# Reading the interface between a minibinder and a cytochrome c protein

The binder covers a mixed surface of helices and loops on its target, a bacterial cytochrome c domain-containing protein. Phenylalanines and methionines lie there among polar and charged side chains.

Target sequence: MKIFKMIALALIFTFINVTEAQNSNLKDSIKKGEAIYQDFCLTCHMANGEGVKKTFPPLAKSDFLKNREATIKAIKFGLRGEIKVNDITYKNAMMPMGLSDDEVADVMNYITNSWGNKNEKMVTVAEVSKIKK

Starting minibinder, a helical chain of 85 residues: SKFIERMLAMEKIGETAMGHPEARESLRVFQEAARQGRPLVLAYFELWEKHPDFFADEDMEIKMFAAMFAVSMKHKLEQALRESQ

This is the structural model for those sequences.
């Protein structure tokens, strides 16, 4: 009787602390990612992630972003060749920006939580570091 | 200082194309667009239209993006320095 109340209180306390730390980490990552976006991504993908139709794909409500691995690869290593985003073909190359793995994670968190996008899971440095060319 | 290191790295990448007259023209156009406050990506489209074979080469396209970003970053740095005075 008393022991399950102590376990329940411990689980509630742990859940609250983990949730607050995760929210703070995500908010901080998004803020850093916005600065990175402004420096390296905005010129082509525009301030609201709308891109340029048929030239630079949108990031806002982009079906391409649903493939996290492909998106992280594009940022880390660039992208060449033809792709489709929201049923439109894009042929322009995308230059790799020389971002570190933590900066890639931060800009991913900004992009995937902006302009109507929502990720189900925060992008971490560990996830980014595992993705190779 | 990461900003400056990346700006210089992009400038160096763009420099590798400057043996081509199309690349030298593109750099001048990007610099002028930055001074005028025009979107550099629109200047890029105009250059691509003028030199389609040059820009169809993906290696040259990457180098021209690097040159464009270096110009953009340099302009932002210069603007920030003026505002701090």
């Amino acid at each position: 009787m008393k022991i399950f109340k102590m376990i329940a209180l411990a689980l509630i306390f742990t859940f609250i602390n983990v949730t607050e730390a995760q929210n703070s980490n995500l908010k901080d990552s998004i803020k850093k990612g916005e600065a990175i976006y402004q420096d390296f991504c905005l010129t082509c993908h525009m301030a609201n992630g709308e891109g340029v139709k048929k030239t630079f794909p949108p990031l806002a409500k982009s079906d391409f972003l649903k493939n996290r691995e492909a998106t992280i690869k594009a940022i880390k290593f660039g992208l060449r060749g033809e792709i489709k985003v929201n049923d439109i073909t894009y042929k322009n190359a995308m230059m790799p920006m020389g971002l570190s793995d933590d900066e890639v994670a931060d800009v991913m968190n900004y992009i995937t939580n902006s302009w109507g996008n929502k990720n189900e899971k925060m992008v971490t440095v560990a996830e980014v570091s595992k993705i190779k060319k | 200082s990461k900003f400056i290191e990346r700006m210089l790295a992009m400038e160096k990448i763009g420099e590798t194309a400057m043996g081509h007259p199309e690349a030298r023209e593109s750099l001048r156009v990007f610099q002028e667009a930055a001074r005028q406050g025009r979107p550099l990506v629109l200047a890029y489209f105009e250059l691509w239209e003028k030199h389609p074979d040059f820009f169809a080469d993906e290696d040259m396209e990457i180098k021209m993006f690097a040159a464009m970003f270096a110009v953009s970053m340099k302009h932002k740095l210069e603007q920030a320095l003026r505002e701090s005075q």

All structures, and all verdicts on whether an edit strengthens, weakens or preserves binding, are computed rather than measured. Each mutant is made from the best design so far, called the reference, and is compared with it.

## 1. Ile62Lys

What does Ile62Lys do in the binder's helix 5?

Prediction: The mutant ranks lower and is set aside. Ile62 rests against the target's Arg80, Ala93 and Met95, whereas with lysine the binder cannot be placed reliably. A positive charge probably suits neither the nonpolar neighbours nor the nearby arginine.

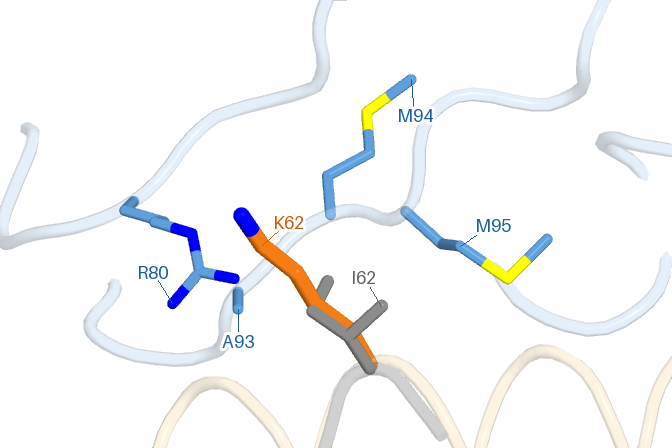
Ile62Lys laid onto the reference pose, with the old side chain gray, the new one orange, and target Arg80, Ala93, Met94 and Met95 blue. Only one of the repeated predictions is pictured each time, with dashes for its possible hydrogen bonds; the text counts only contacts that most of the models share.

## 2. Val41Ala

How does Val41Ala, in helix 3, fare?

Prediction: It is expected to help, and the mutant becomes the reference. Valine touches the target's Phe56. Alanine keeps that contact, adds target Cys44 and forms a backbone-to-backbone hydrogen bond with target Thr43. Binder Pro39, Leu40 and Leu42 now reach the target's Met46, Thr43 and Val52, respectively, although binder Phe45 leaves Phe56. The smaller side chain may let this stretch settle closer.

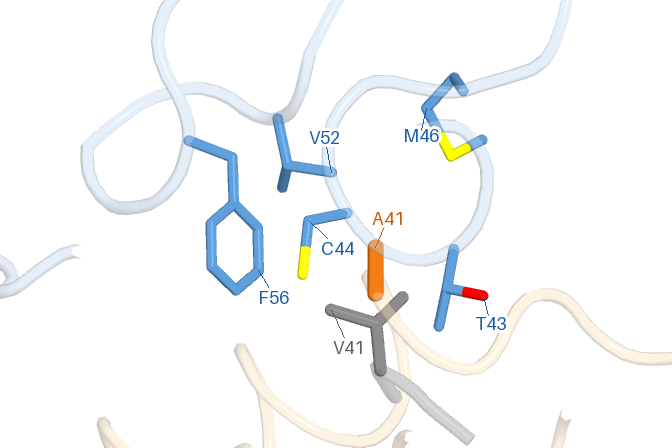
Val41Ala with target Thr43, Cys44, Met46, Val52 and Phe56.

## 3. Leu40Ile

What follows from the neighbouring edit Leu40Ile?

Prediction: This mutant is inferior by the score, so leucine stays. Leu40 lies against the target's Thr43, while isoleucine finds no lasting partner, and the backbone bond from binder Ala41 disappears. Branching nearer the backbone may disturb the local fit.

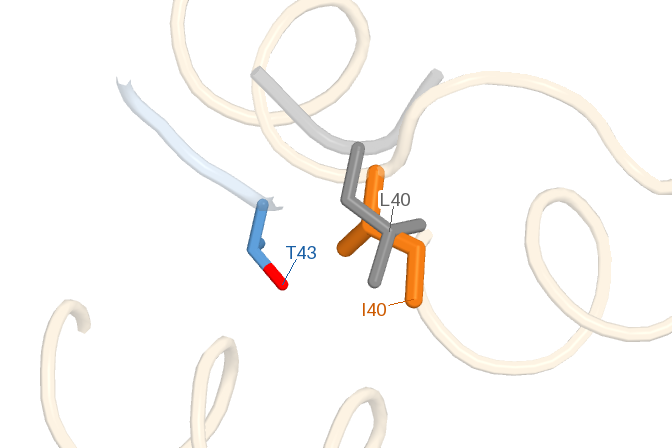
Leu40Ile beside target Thr43.

## 4. Glu61Asp

Glu61Asp shortens an acidic side chain in helix 5. What is the effect?

Prediction: The edit is expected to hurt and is dropped. Glu61 hydrogen-bonds to the target's Asn92 and the backbone of its Ala93. Aspartate gives up both for a salt bridge with target Arg80. The charge is unchanged, so reach appears to matter here.

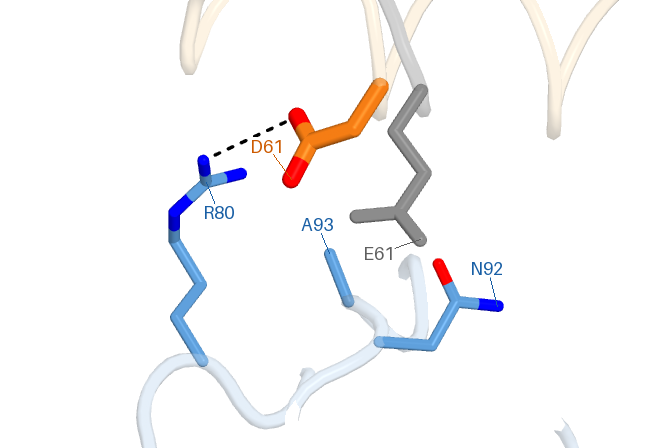
Glu61Asp with target Arg80, Asn92 and Ala93.

## 5. Glu58Gly

What happens when Glu58Gly removes a side chain from helix 5?

Prediction: The mutant ranks lower, and the reference stands. Glu58 forms a salt bridge with the target's Arg80 and a hydrogen bond to its Gly81 backbone, while glycine only grazes Arg80. Losing those links is a likely cause, and glycine may also loosen the helix.

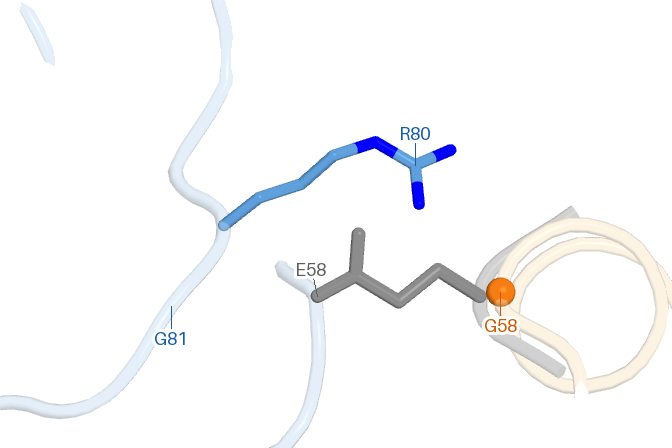
Glu58Gly with target Arg80 and Gly81.

## 6. Phe3Tyr

Does the hydroxyl added by Phe3Tyr matter in helix 1?

Prediction: The edit is predicted to be harmless, but offers no clear gain and is not kept. Either ring leans on the target's Asp39, and the hydroxyl makes no new bond to the target.

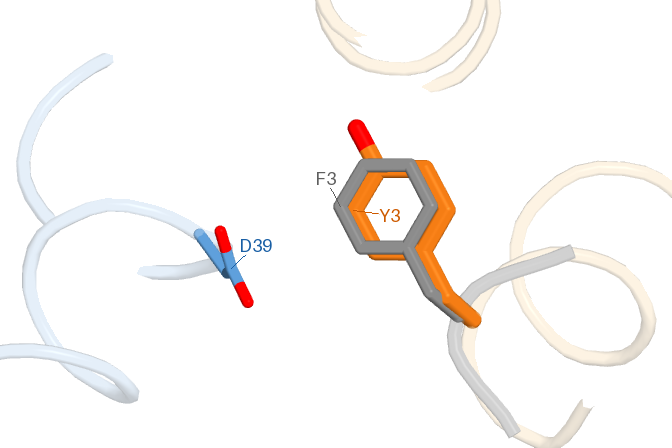
Phe3Tyr beside target Asp39.

## 7. Glu58Asn

How does Glu58Asn, which supplies a neutral amide, compare with the reference?

Prediction: It is far inferior by the score, so glutamate remains. Asparagine touches and hydrogen-bonds to the target's Arg80, but the salt bridge and the bond to target Gly81 are gone. Both replacements at this position suggest a need for glutamate's charge and length. The contacts do not explain why asparagine costs more than glycine.

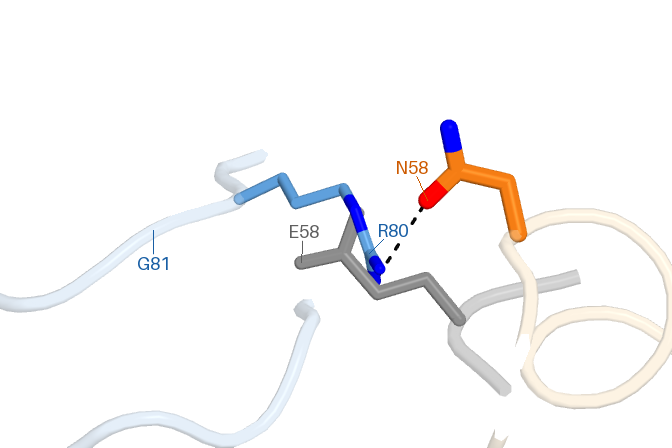
Glu58Asn with target Arg80 and Gly81.

## 8. Phe65Gln

Phe65Gln exchanges a ring for an amide in helix 5. Where does it rank?

Prediction: It ranks far higher and becomes the reference. Phenylalanine sits against the target's Phe56, Ala93 and Met95. Glutamine still touches Met95 and hydrogen-bonds to the backbones of Ala93 and Met95, probably satisfying polar groups that a ring cannot. Binder Tyr44 also gains contact with target Thr55. Binder Lys76 loses its salt bridge to target Asp39, and binder Ala41 its backbone bond, so neither link seems essential.

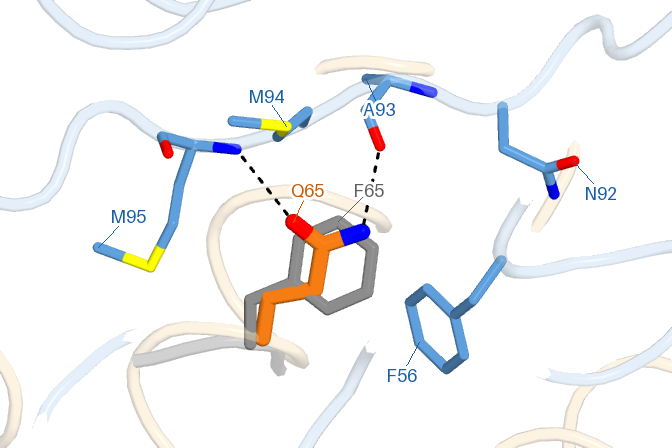
Phe65Gln with target Phe56, Asn92, Ala93, Met94 and Met95.

## 9. Gln65Asp

What does Gln65Asp do at the same position?

Prediction: The edit is predicted to be very harmful, and glutamine stays. Aspartate touches the target's Met95 but makes neither backbone hydrogen bond. Polarity alone seems insufficient: aspartate is shorter, lacks the amide's hydrogen-bond donor and brings a charge that is costly to shield from water.

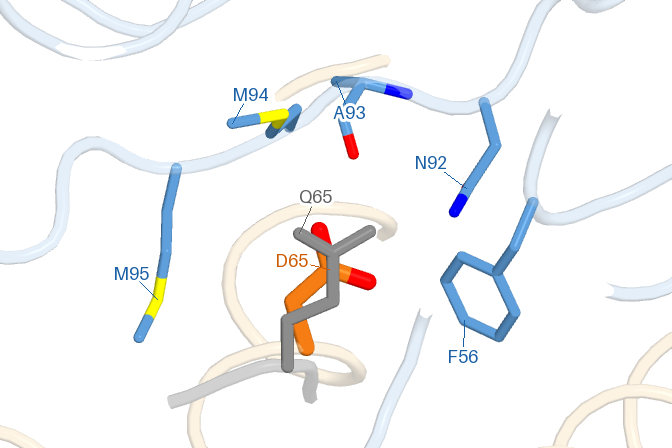
Gln65Asp with target Phe56, Asn92, Ala93, Met94 and Met95.

## 10. Lys76Arg

Further along helix 5, how does Lys76Arg fare?

Prediction: It ranks about level with the reference, which keeps lysine. Lysine hydrogen-bonds to the backbone of the target's Gln38, while arginine lies against target Asp39 and forms a salt bridge with it. One polar link apparently replaces another of similar worth.

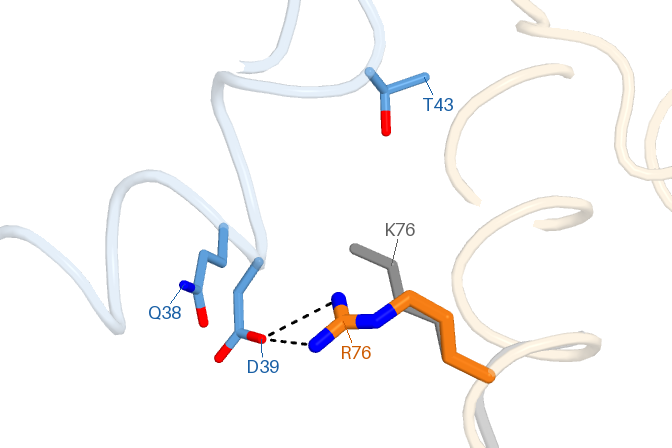
Lys76Arg with target Gln38, Asp39 and Thr43.

## 11. Tyr44Ile

What is the effect of Tyr44Ile in helix 3?

Prediction: It is expected to hurt greatly and is discarded. Tyrosine spans the target's Thr55 and Phe56, but isoleucine reaches only Phe56. Binder Phe45, Trp48 and Glu49 all lose hold of target Lys54, in the last case breaking a salt bridge. The broad ring may seat this helix against the target loop.

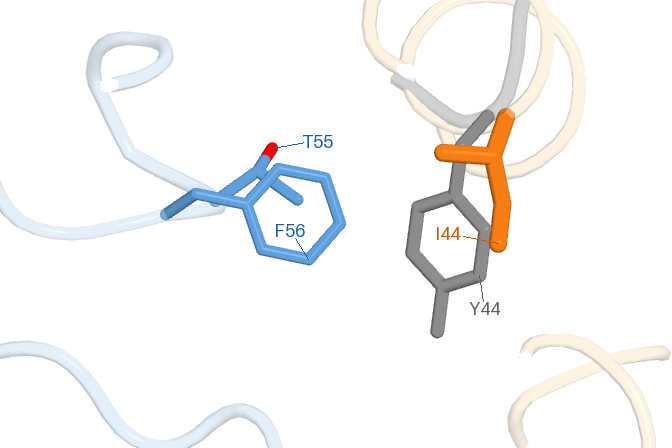
Tyr44Ile with target Thr55 and Phe56.

## 12. Phe69Met

Phe69Met replaces a helix 5 ring with a flexible chain. What results?

Prediction: The mutant is superior by the score and takes over as the reference. Methionine keeps the ring's contacts with the target's Phe40, Thr43 and Met97, dropping only the one with Cys44. Binder Ser72 now meets Thr43 too. A pliable nonpolar chain may fit this patch more comfortably.

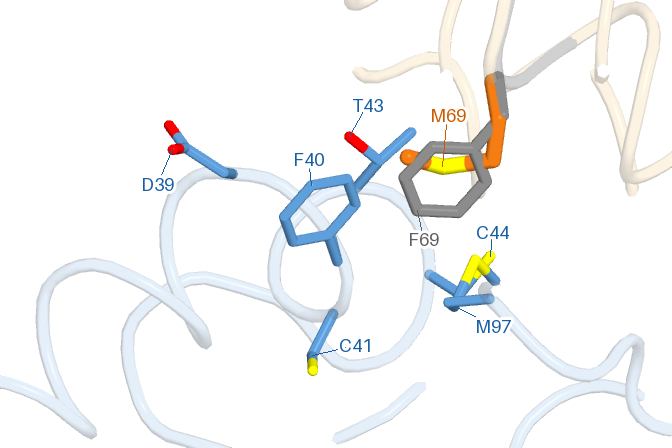
Phe69Met among target residues including Phe40, Thr43, Cys44 and Met97.

## 13. Leu42Phe

Does the extra bulk of Leu42Phe in helix 3 change the ranking?

Prediction: The two designs rank about the same, so leucine is retained. Phenylalanine preserves the contact with the target's Val52 and extends to its Met46. Touching more of the target does not by itself improve a design.

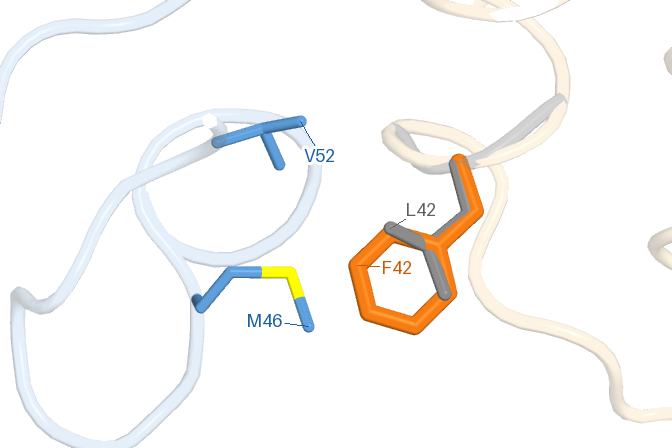
Leu42Phe with target Met46 and Val52.

## 14. Arg6Glu

What comes of reversing a helix 1 charge with Arg6Glu?

Prediction: The reversal is predicted to be harmful and is not carried forward. Arginine lies against the target's Phe40 and Leu99, hydrogen-bonds to its Gly98 backbone and forms a salt bridge with its Glu103. Glutamate holds none of these, and binder Phe3 and Met10 lose their contacts as well. Repulsion from Glu103 may help dislodge the helix.

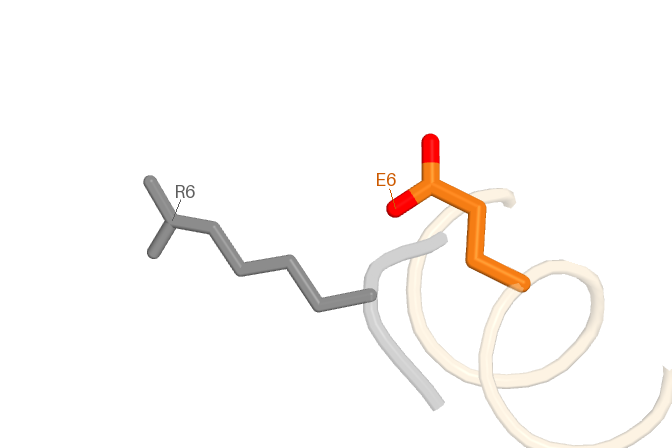
Arg6Glu with the old binder laid onto the new pose, where no target residue is near enough to be drawn.

## 15. Met68Ile

How does Met68Ile in helix 5 compare?

Prediction: It is about equal by the score, and the reference is unchanged. Both side chains touch the target's Thr43, a contact that seems to accept either nonpolar shape.

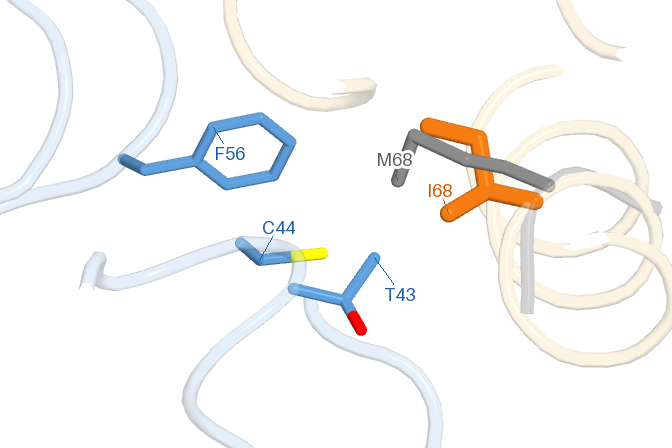
Met68Ile with target Thr43, Cys44 and Phe56.

## 16. Met69Arg

Where does Met69Arg, another long side chain at this position, rank?

Prediction: It ranks far lower, so methionine stays. Arginine still touches the target's Phe40 and adds a hydrogen bond to its backbone, but loses target Thr43 and Met97. That bond probably cannot repay the cost of putting a charge in a largely nonpolar patch.

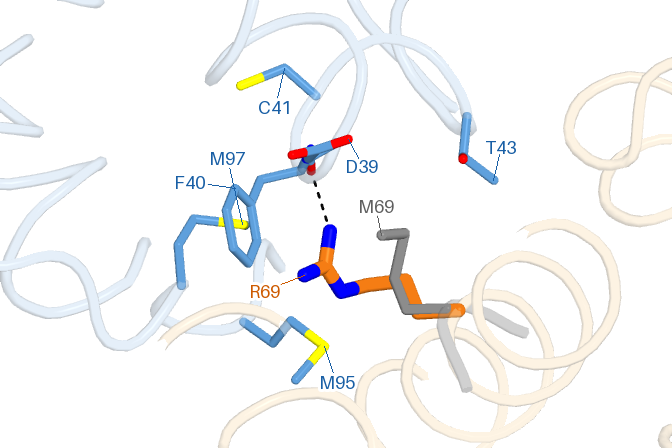
Met69Arg among target residues including Phe40, Thr43, Met95 and Met97.

## 17. Met10Ala

What happens when Met10Ala trims a side chain in helix 1?

Prediction: The edit is predicted to be harmless, though it is not adopted. Methionine reaches the target's Met95 and Met97, while alanine has no consistent contact. Those interactions apparently contribute little, so their loss in other mutants is a doubtful explanation for lower ranks.

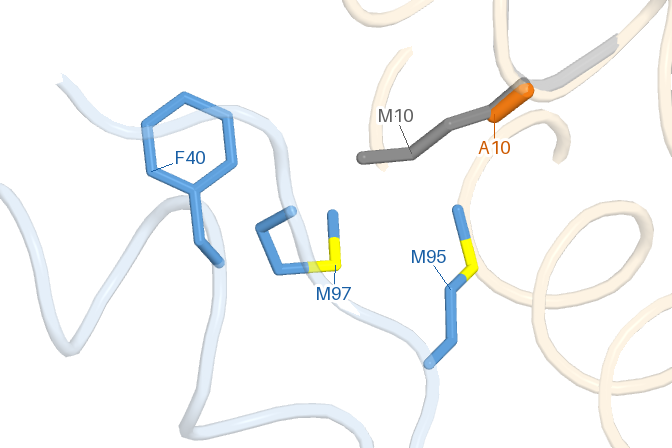
Met10Ala with target Phe40, Met95 and Met97.

## 18. Lys76Arg

How does Lys76Arg fare now that the reference carries Met69?

Prediction: It again ranks about level, and lysine remains. In this reference, lysine already forms a salt bridge with the target's Asp39. Arginine keeps the bridge, rests against Asp39 and bonds to the backbone of target Gln38, with no evident benefit.

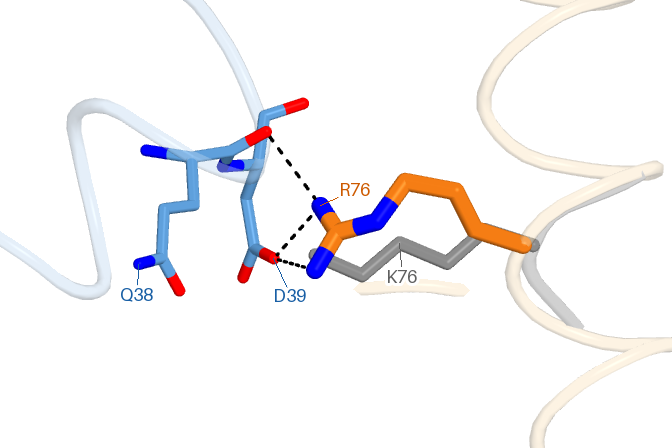
Lys76Arg with target Gln38 and Asp39.

## What this target wants from a binder

The best design of the series carries Val41Ala + Phe65Gln + Phe69Met. It ranks far higher than the start, and its interface is predicted with confidence.

Final sequence: SKFIERMLAMEKIGETAMGHPEARESLRVFQEAARQGRPLALAYFELWEKHPDFFADEDMEIKMQAAMMAVSMKHKLEQALRESQ

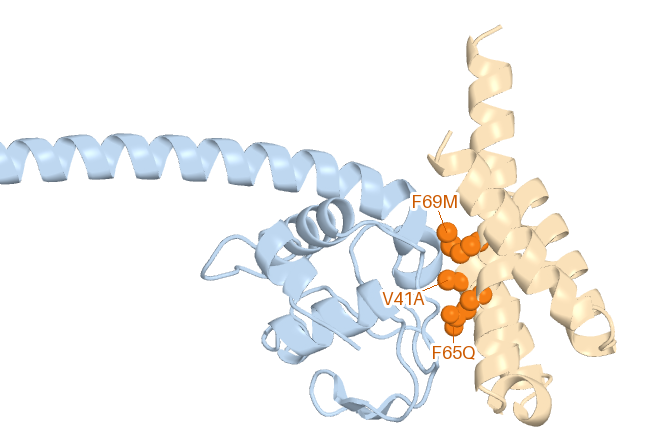
The whole final complex, with the target pale blue, the binder pale orange and the side chains from Val41Ala + Phe65Gln + Phe69Met as orange spheres.

On binder helix 5, the predictions favor polar side chains long enough to reach the target's loops. Glu58 pairs with target Arg80 and bonds to the Gly81 backbone, Glu61 bonds to target Asn92 and Ala93, and Gln65 offers an amide to the target backbone at Ala93 and Met95. The same helix does best with nonpolar Ile62 against target Ala93 and Met95, and flexible Met69 against target Phe40, Thr43 and Met97.

On helix 3, they favor leucine at 40, a small alanine at 41 against target Cys44 and Phe56, and the ring of Tyr44 across target Thr55 and Phe56. On helix 1, they favor Arg6 opposite target Glu103. Binder positions 3, 10, 42, 68 and 76 tolerate the replacements tried.

The predictions argue against a positive charge at binder position 62 or 69, an acid at 6, isoleucine at 40 or 44, and shorter side chains that give up the polar links at 58, 61 and 65.